# Designing a minibinder against a RadC-like JAB domain

Target, a RadC-like JAB domain-containing protein from the Patescibacteria group (possibly one domain of it): MAEKEHKNEEGKRYLKKFEIVETEVELPIQGQVRDPEDLYKFLKDLENESVSKVIGIYLDDQNLFLGHQVFLGSSPKSFDTQMLWHYFSLFLAKKFMILLNHPGSIDPTPDEEDKKLIRALQADSQVLSFKPFFADFIIVAKSSYFSMATNDGTSGGGHQKHIPEN

Starting binder, 64 residues: MKIKYKFNGIEVIVELDKEQLERLAVVLEFFIKRMKEVKGVDDDNEDVKEYARVIKELMKEARR

Predicted complex (target, then binder):
Amino acid sequence: MAEKEHKNEEGKRYLKKFEIVETEVELPIQGQVRDPEDLYKFLKDLENESVSKVIGIYLDDQNLFLGHQVFLGSSPKSFDTQMLWHYFSLFLAKKFMILLNHPGSIDPTPDEEDKKLIRALQADSQVLSFKPFFADFIIVAKSSYFSMATNDGTSGGGHQKHIPEN
Amino acid sequence: MKIKYKFNGIEVIVELDKEQLERLAVVLEFFIKRMKEVKGVDDDNEDVKEYARVIKELMKEARR
């Protein structure tokens, strides 16, 4: 029979702690991301999502896919840009893209909250000394998406395009 | 460097290389500045204190 102080540990209750731990997984994209269609898997995921979701895409200076992070339940209004920059620093990214959905809508046109987030990200990108490049902002709706970027990188208003079937 | 810190209420445990040390320090300094200027918090804020502690550890390691 244990007679020492160690038995008092049997009656103790403990606070649960959750940790983020770095692991390795197969990348969903093995190559470069140059156009929104290179993100087809993410476009389909967002098209089929019924809840607001934001996805950060992290690229190197040659547009190689470095990683992504899903921010489930986030919308333009609720998105914490500090989360983006934190992951950006851990991936050692040079460029980033933001993808999000308009769940239940056929209209991927940026609304006022989308525009506010775009402007906030543009402002942060100008201030941060490591010069993150804001490569695109993509809004996914039923059967179509909006992309802020243009082919020449001088976007003035973006464009809308259909999402291919299968 | 292995480091443990809190970010947005979540405990982060990561192994950082030298380039990541500087990058993370810059980001945390940016967060402190924005929190003070936009949200009006001061140095007694728990997140500000945690980020400042982490920045000191990162800069010390970067000097080695």

The site centers on a target helix carrying Gln82, Met83, Trp85, His86 and Leu90. Nearby lie a stretch from Lys17 to Glu22 and a largely nonpolar patch around Leu128 and Phe130. The binder meets these surfaces with two strands and its first helix.

All structures and outcomes here are computed: a prediction of the interface, with no laboratory measurement, decides how each design fares. Each design modifies the current lead, the best sequence so far.

## Design 1: Q20I, R23F, F30M

With these three changes in the first helix, the design is expected to be a much weaker binder. In the lead, Gln20 and Arg23 hydrogen-bond to the target backbone at Leu90 and Ala93, while Phe30 rests against the target's Val127 and Leu128. Isoleucine and phenylalanine side chains cannot make those bonds, a plausible cost, but no reliable pose emerges to apportion blame.

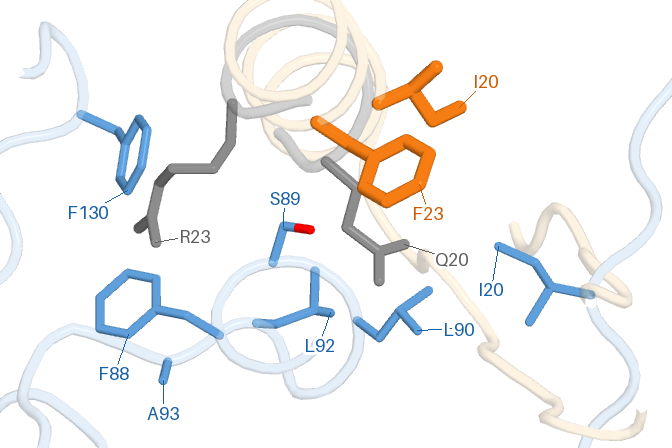
Q20I and R23F near target Leu90, Leu92, Ala93 and Phe130, with old side chains gray, new ones orange and target residues blue. Throughout, dashed lines are the polar contacts of just the one model drawn; some don't hold up in repeat predictions, and the text doesn't count them.

## Design 2: F7H, I10K, R23Q

Much weaker binding is predicted for this combination. The lead's Phe7 covers target Gln82, Met83 and His86, and its Ile10 touches target Ile20. Both become more polar, while glutamine shortens the reach of binder position 23. Poorer packing could follow, although the model cannot place the binder with confidence.

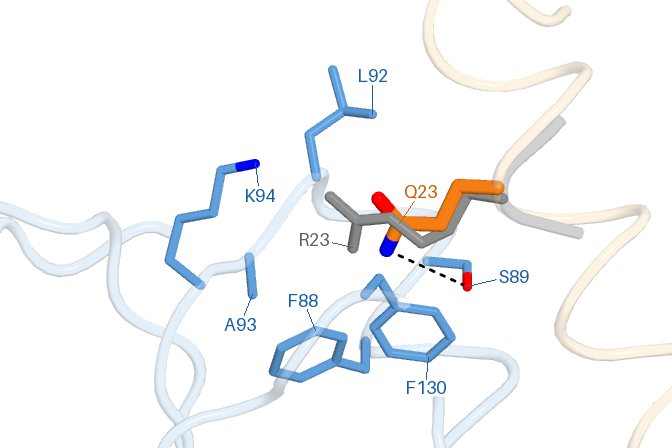
R23Q beside target Ser89, Leu92, Ala93 and Phe130.

## Design 3: F7Y, E19M, L24M

This design is expected to be a weaker binder. The pose shifts, and Tyr7 in the first strand hydrogen-bonds to target His68, away from the patch Phe7 occupied. On the binder's helix, Met19 retains contact with target Leu92 and Met24 reaches target Leu90. These contacts apparently do not make up for the binder's Tyr5 leaving target His86.

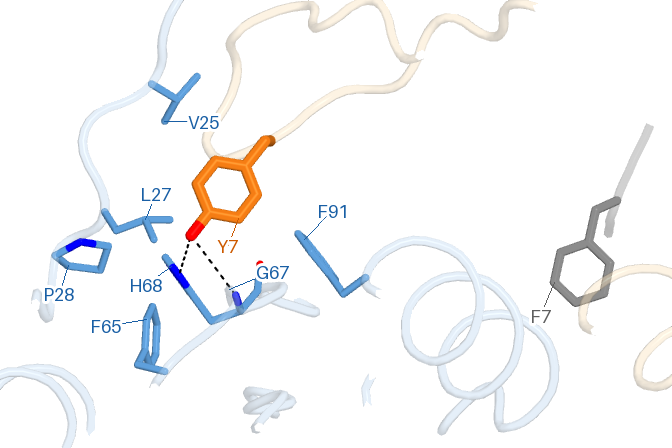
F7Y near target Val25, Gly67, His68 and Phe91, with the old binder laid onto the new pose.

## Design 4: F7L, N8I, E11P

The prediction for this trio is weaker binding. In a shifted pose, Leu7 has no lasting contact, and Ile8 trades a hydrogen bond to target Asp80 for packing on target Phe18. Pro11 loses glutamate's salt bridge to target Lys17 and backbone bond to target Ile20. The binder's Tyr5 again leaves target His86, but no single cause can be isolated.

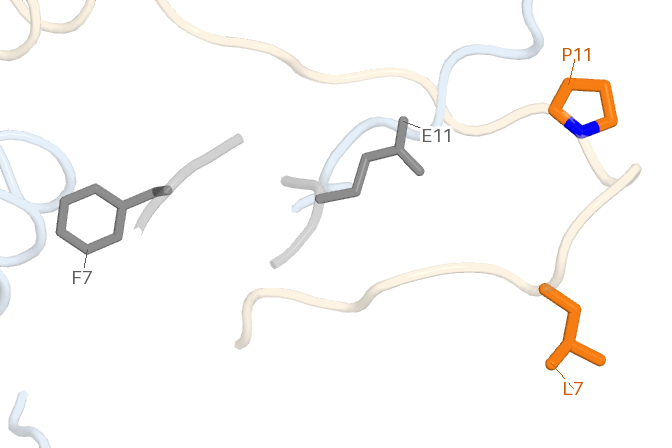
F7L and E11P, with the old binder laid onto the new pose and no target residue close enough to draw.

## Design 5: L16Q

On its own, L16Q is expected to weaken binding. Leu16, in the second strand, only grazes target Leu90, and glutamine makes no persistent contact. Farther away, the binder's Phe31 loses target Trp85. The direct contact explains little; leucine may help hold the binder's strand against its helix.

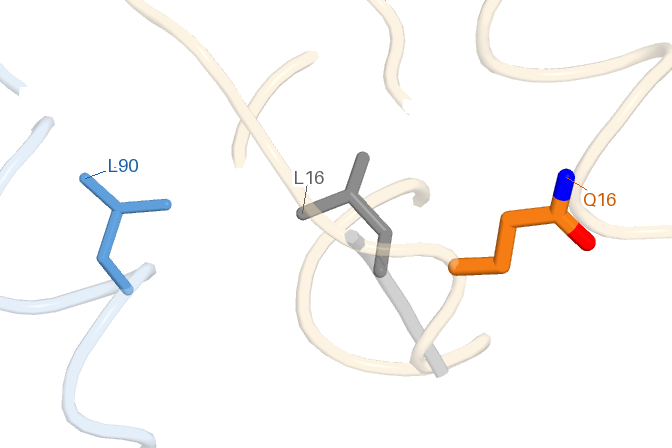
L16Q beside target Leu90.

## Design 6: N8R

N8R leaves predicted binding about the same. In the loop between the binder's strands, arginine turns a hydrogen bond with target Asp80 into a salt bridge and still lies against target Met83. The binder's Arg34 meanwhile loses its bond to target Thr81. Complementary charges need not bring a net gain, since water also solvates them well.

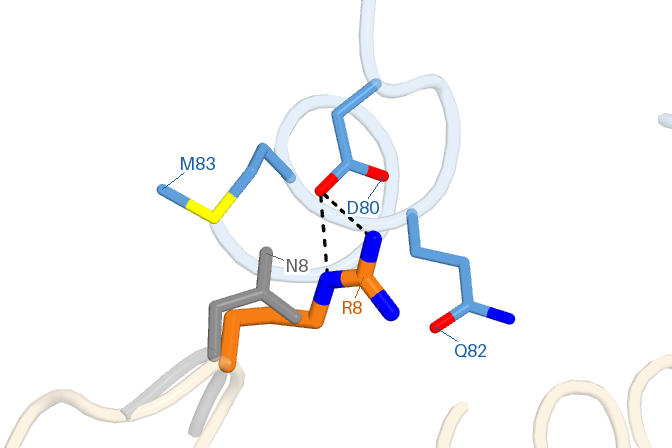
N8R with target Asp80, Gln82 and Met83.

## Design 7: I10E, E11P, R34S

Together these changes are expected to bind about as well as the current lead. Binder positions 10 and 11 lose their contacts with target Ile20 and Lys17. At binder position 34, the short serine gives up arginine's links to target Thr81 and Asp124 and merely brushes Gln82. The contacts do not explain the tolerance, which suggests these peripheral interactions contribute little here.

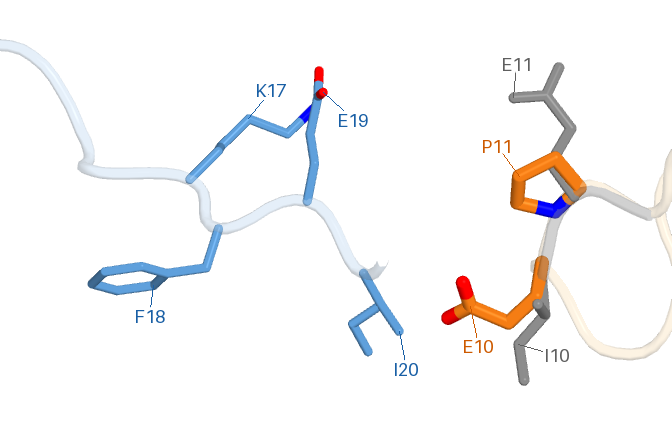
I10E and E11P near target Lys17, Phe18, Glu19 and Ile20.

## Design 8: F31D

A weaker binder is expected from F31D. In the first helix, Phe31 packs against target Gln82 and Trp85. Aspartate keeps only Gln82, and the binder's Phe30 picks up Trp85. The lost ring contact may matter in this particular sequence, though with a neighbor filling in, that explanation is uncertain.

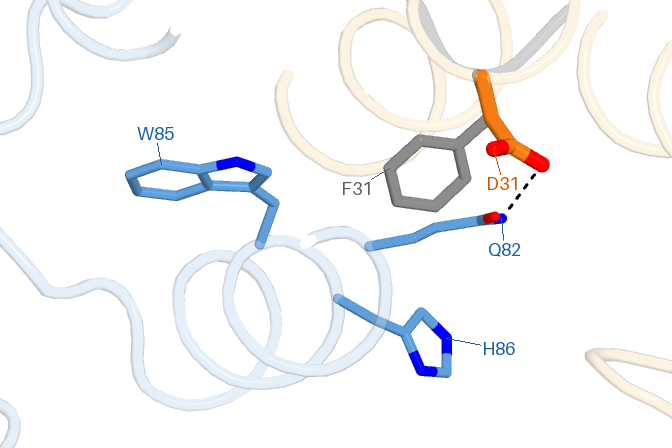
F31D near target Gln82, Trp85 and His86.

## Design 9: Y5M

Y5M makes the design a much weaker binder in the prediction. Tyr5, in the first strand, both packs against target His86 and hydrogen-bonds to it. Methionine offers neither a ring nor a hydroxyl, and no dependable pose remains. This single change suggests that Tyr5 anchors the interface.

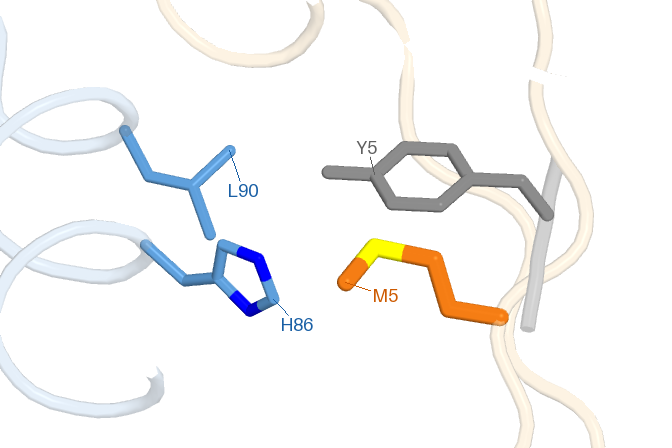
Y5M beside target His86 and Leu90.

## Design 10: F30W

The F30W design is expected to bind more weakly. Tryptophan keeps phenylalanine's contacts with target Asp124, Val127 and Leu128 and adds Trp85. Contacts alone do not account for the decline; perhaps the larger ring fits this patch less comfortably.

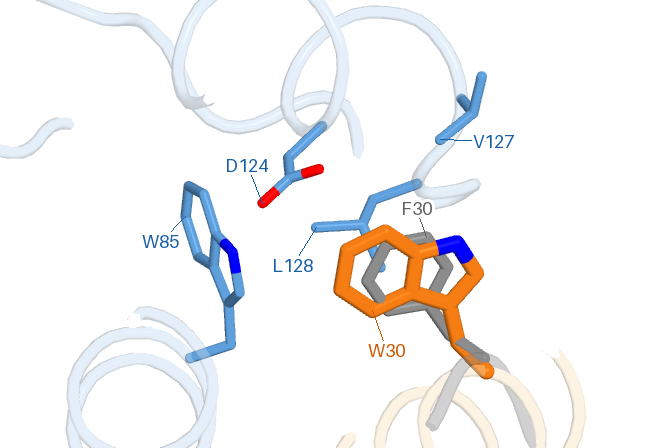
F30W among target Trp85, Asp124, Val127 and Leu128.

## Design 11: Y5K, V26I, K39F

Predicted binding falls sharply with these changes. In the lead, Tyr5 holds target His86, Val26 touches target Phe130, and Lys39 has no regular partner. No trustworthy pose is found. Given Design 9, losing tyrosine is the likeliest cause, though the other changes are not separated from it.

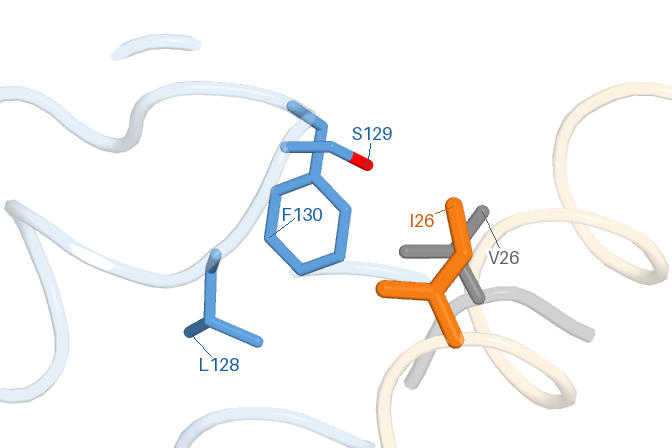
V26I near target Leu128, Ser129 and Phe130.

## Design 12: Q20F

Q20F is expected to yield a much weaker binder. The lead's Gln20 lies against target Leu92 and hydrogen-bonds to the backbone of target Leu90. Phenylalanine adds bulk and cannot form that bond, and the pose becomes uncertain. Together with Design 1, this suggests that the position needs a polar tip despite the surrounding leucines.

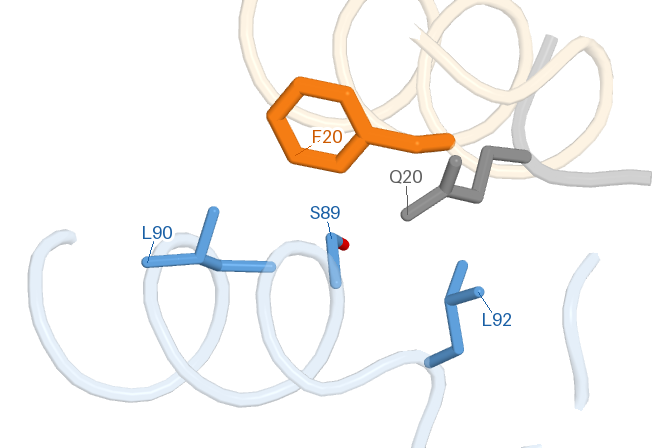
Q20F beside target Ser89, Leu90 and Leu92.

## Design 13: N8R, V12W, V26I

This combination is expected to be a stronger binder and becomes the current lead. In the second strand, Val12 touched only target His86, whereas Trp12 also reaches Ile20, Met83, Tyr87 and Leu90. Arg8 pairs with target Asp80 and hydrogen-bonds to Gln82, while Ile26 stays on target Phe130.

Since N8R alone made little difference, the broad indole ring filling a mostly nonpolar hollow is an attractive explanation. No design isolates it, however, and all three changes carry forward.

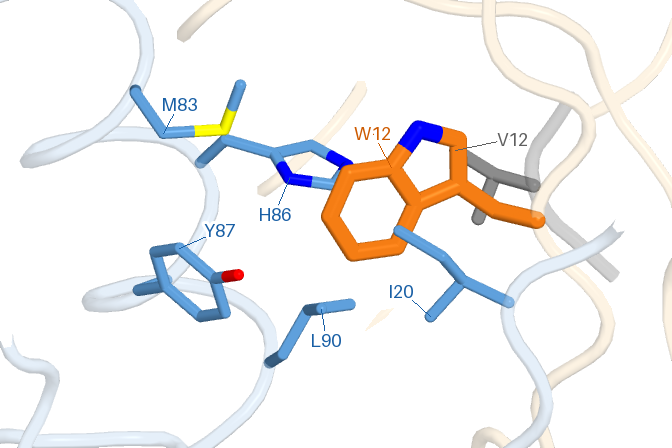
V12W among target Ile20, Met83, His86, Tyr87 and Leu90.

## Design 14: R23Y

Little change in binding is predicted for R23Y, so the lead keeps arginine. Tyrosine preserves the packing on target Phe88, Ser89, Leu92 and Phe130, along with the bond to the Ala93 backbone. It also replaces an unfavorable like-charge approach to target Lys94 with a hydrogen bond, though the binder's Ile13 loses its backbone bond to target Glu22. Long reach and a hydrogen-bond donor seem to matter more here than charge.

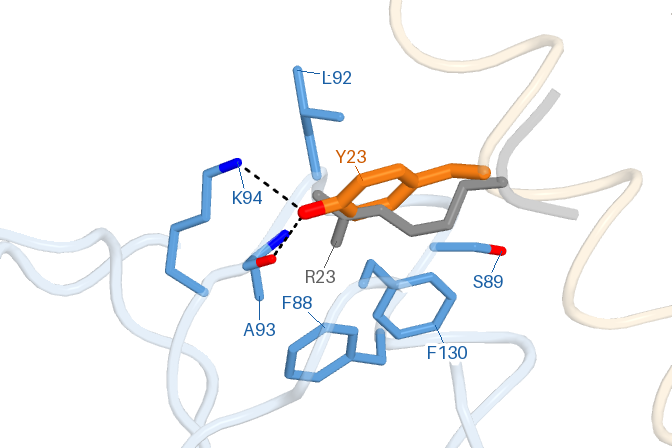
R23Y with target Phe88, Ser89, Leu92, Ala93, Lys94 and Phe130.

## Design 15: K4E, E15K, L16F

These strand changes are expected to produce a much weaker binder. In the current lead, Lys4 forms a salt bridge with target Glu19, the backbone of Glu15 bonds to target Glu22, and Leu16 packs on target Leu90. Charge repulsion at binder position 4 or crowding at 16 could be responsible, but without a credible pose neither can be confirmed.

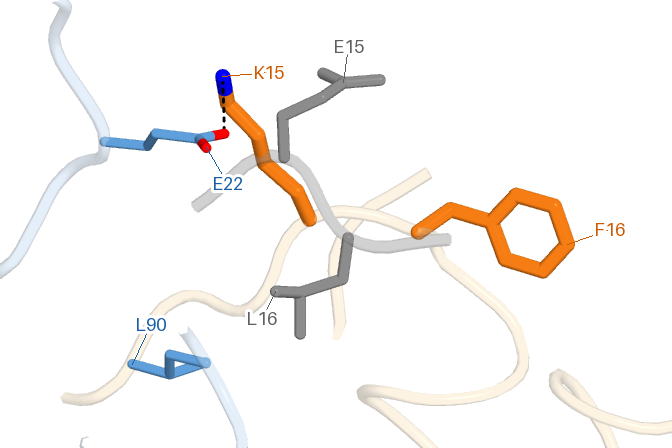
E15K and L16F near target Glu22 and Leu90.

## Design 16: I10W, E15H, R34Y

For this set, the expectation is far weaker binding. The lead's Ile10, Glu15 and Arg34 contact target Ile20, Glu22 and Asp124, respectively, and the new design has no well-defined pose. Design 7 tolerated losing the contacts at binder positions 10 and 34, so added bulk or the change at 15 may be the trouble.

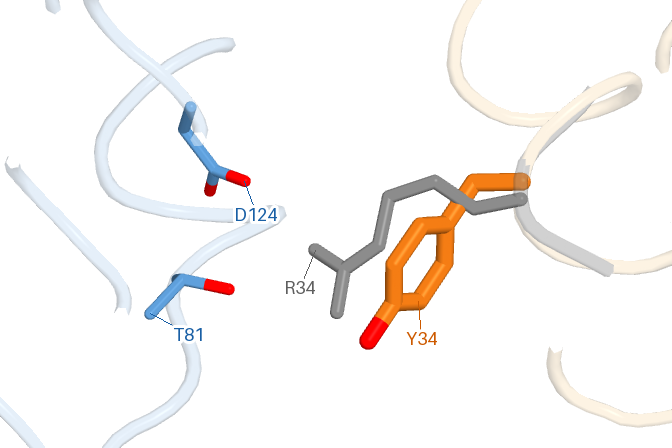
R34Y near target Thr81 and Asp124, with the variant laid onto the earlier design's pose.

## Design 17: W12L, R23F, F30N

Here the binder is expected to be much weaker. The pose shifts, and Leu12 retains only target Ile20 from tryptophan's broad footprint. Phe23 keeps its packing but lacks the bond to target Ala93, while Asn30 leaves target Asp124 and Val127 and bonds to Ser129. The second strand also loses its backbone bonds to target Glu22. Several supports disappear together, so their shares are unknown.

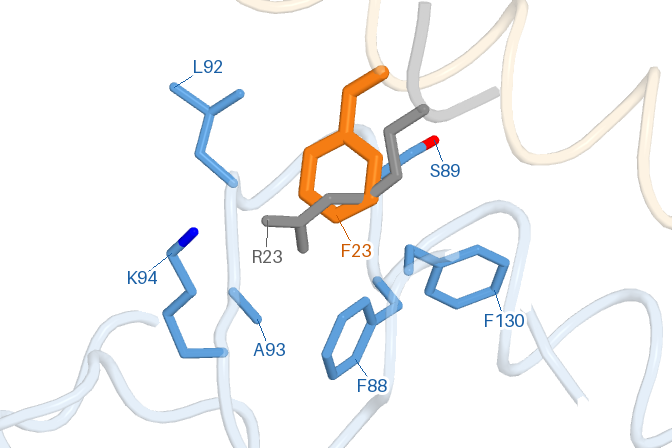
R23F near target Phe88, Ser89, Leu92, Ala93 and Phe130.

## Design 18: F31D

Made on the current lead, F31D is expected to give a much stronger binder, and it carries forward. Asp31 keeps target Gln82 and releases Trp85, which the binder's Phe30 takes up.

The same exchange accompanied weaker predicted binding in Design 8, so these contacts do not explain the reversal. The background now includes Arg8, Trp12 and Ile26. Possibly, with the strands more firmly seated, a smaller residue at 31 lets the helix settle better.

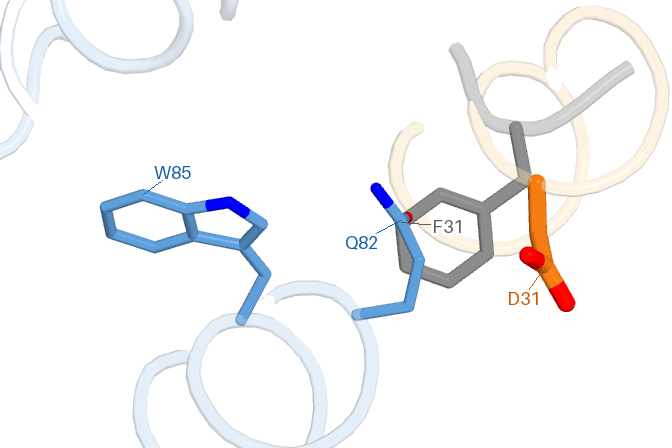
F31D beside target Gln82 and Trp85.

## Design 19: R34V, V41K, A62L

Binding is expected to be much weaker with these changes. Valine cannot reproduce Arg34's salt bridge to target Asp124, while the lead's Val41 and Ala62, in a loop and the second helix, have no sustained target contact. No convincing pose is obtained. Because Design 7 tolerated losing that bridge, a disturbance of the binder's own fold is also plausible.

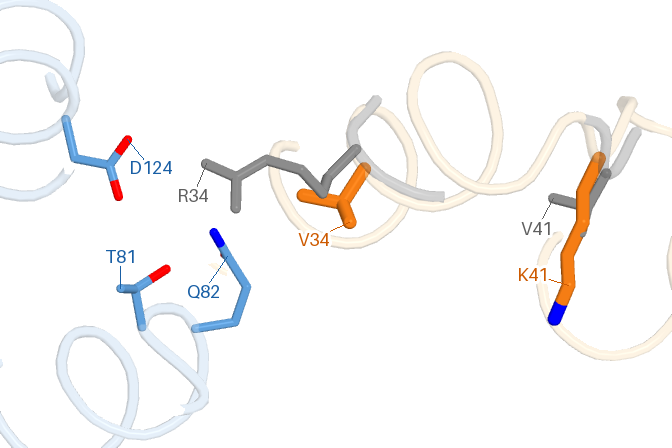
R34V and V41K with target Thr81, Gln82 and Asp124, the variant laid onto the earlier design's pose.

## What this target wants from a binder

The best overall is Design 18, carrying N8R, V12W, V26I and F31D. Its interface is confidently modelled, and it is expected to be a much stronger binder than the start.

Final sequence: MKIKYKFRGIEWIVELDKEQLERLAIVLEFDIKRMKEVKGVDDDNEDVKEYARVIKELMKEARR

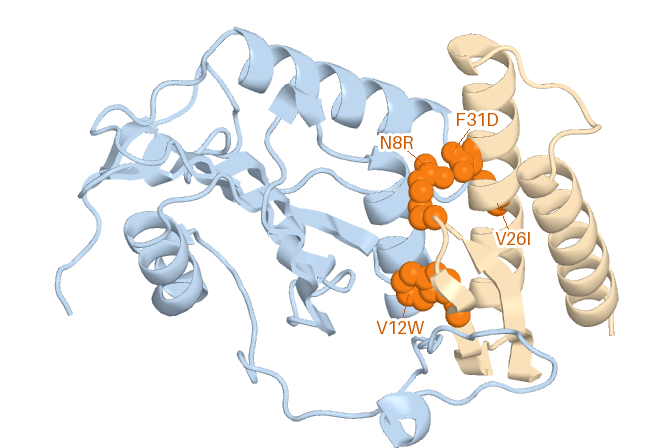
The whole final complex, with the target pale blue, the binder pale orange and the changed side chains as orange spheres.

On the binder's strands, the predictions favor Tyr5 for packing and hydrogen bonding with target His86, and leucine over glutamine at 16. They also support Phe7 and Trp12 against the target's central helix, although these were only changed in combinations. Arg8 complements target Asp80 but shows no gain alone.

On the binder's helix, they favor Gln20 and a long hydrogen-bond donor at 23, arginine or tyrosine, to meet the target backbone at Leu90 and Ala93. Ile26 and Val27 provide nonpolar contact with target Phe130, and phenylalanine is preferred to tryptophan at 30. Asp31 is favored only in the background containing Arg8, Trp12 and Ile26.

The predictions argue against removing the binder's Tyr5, making position 20 hydrophobic, enlarging Phe30, or assuming that a change behaves alike in every background.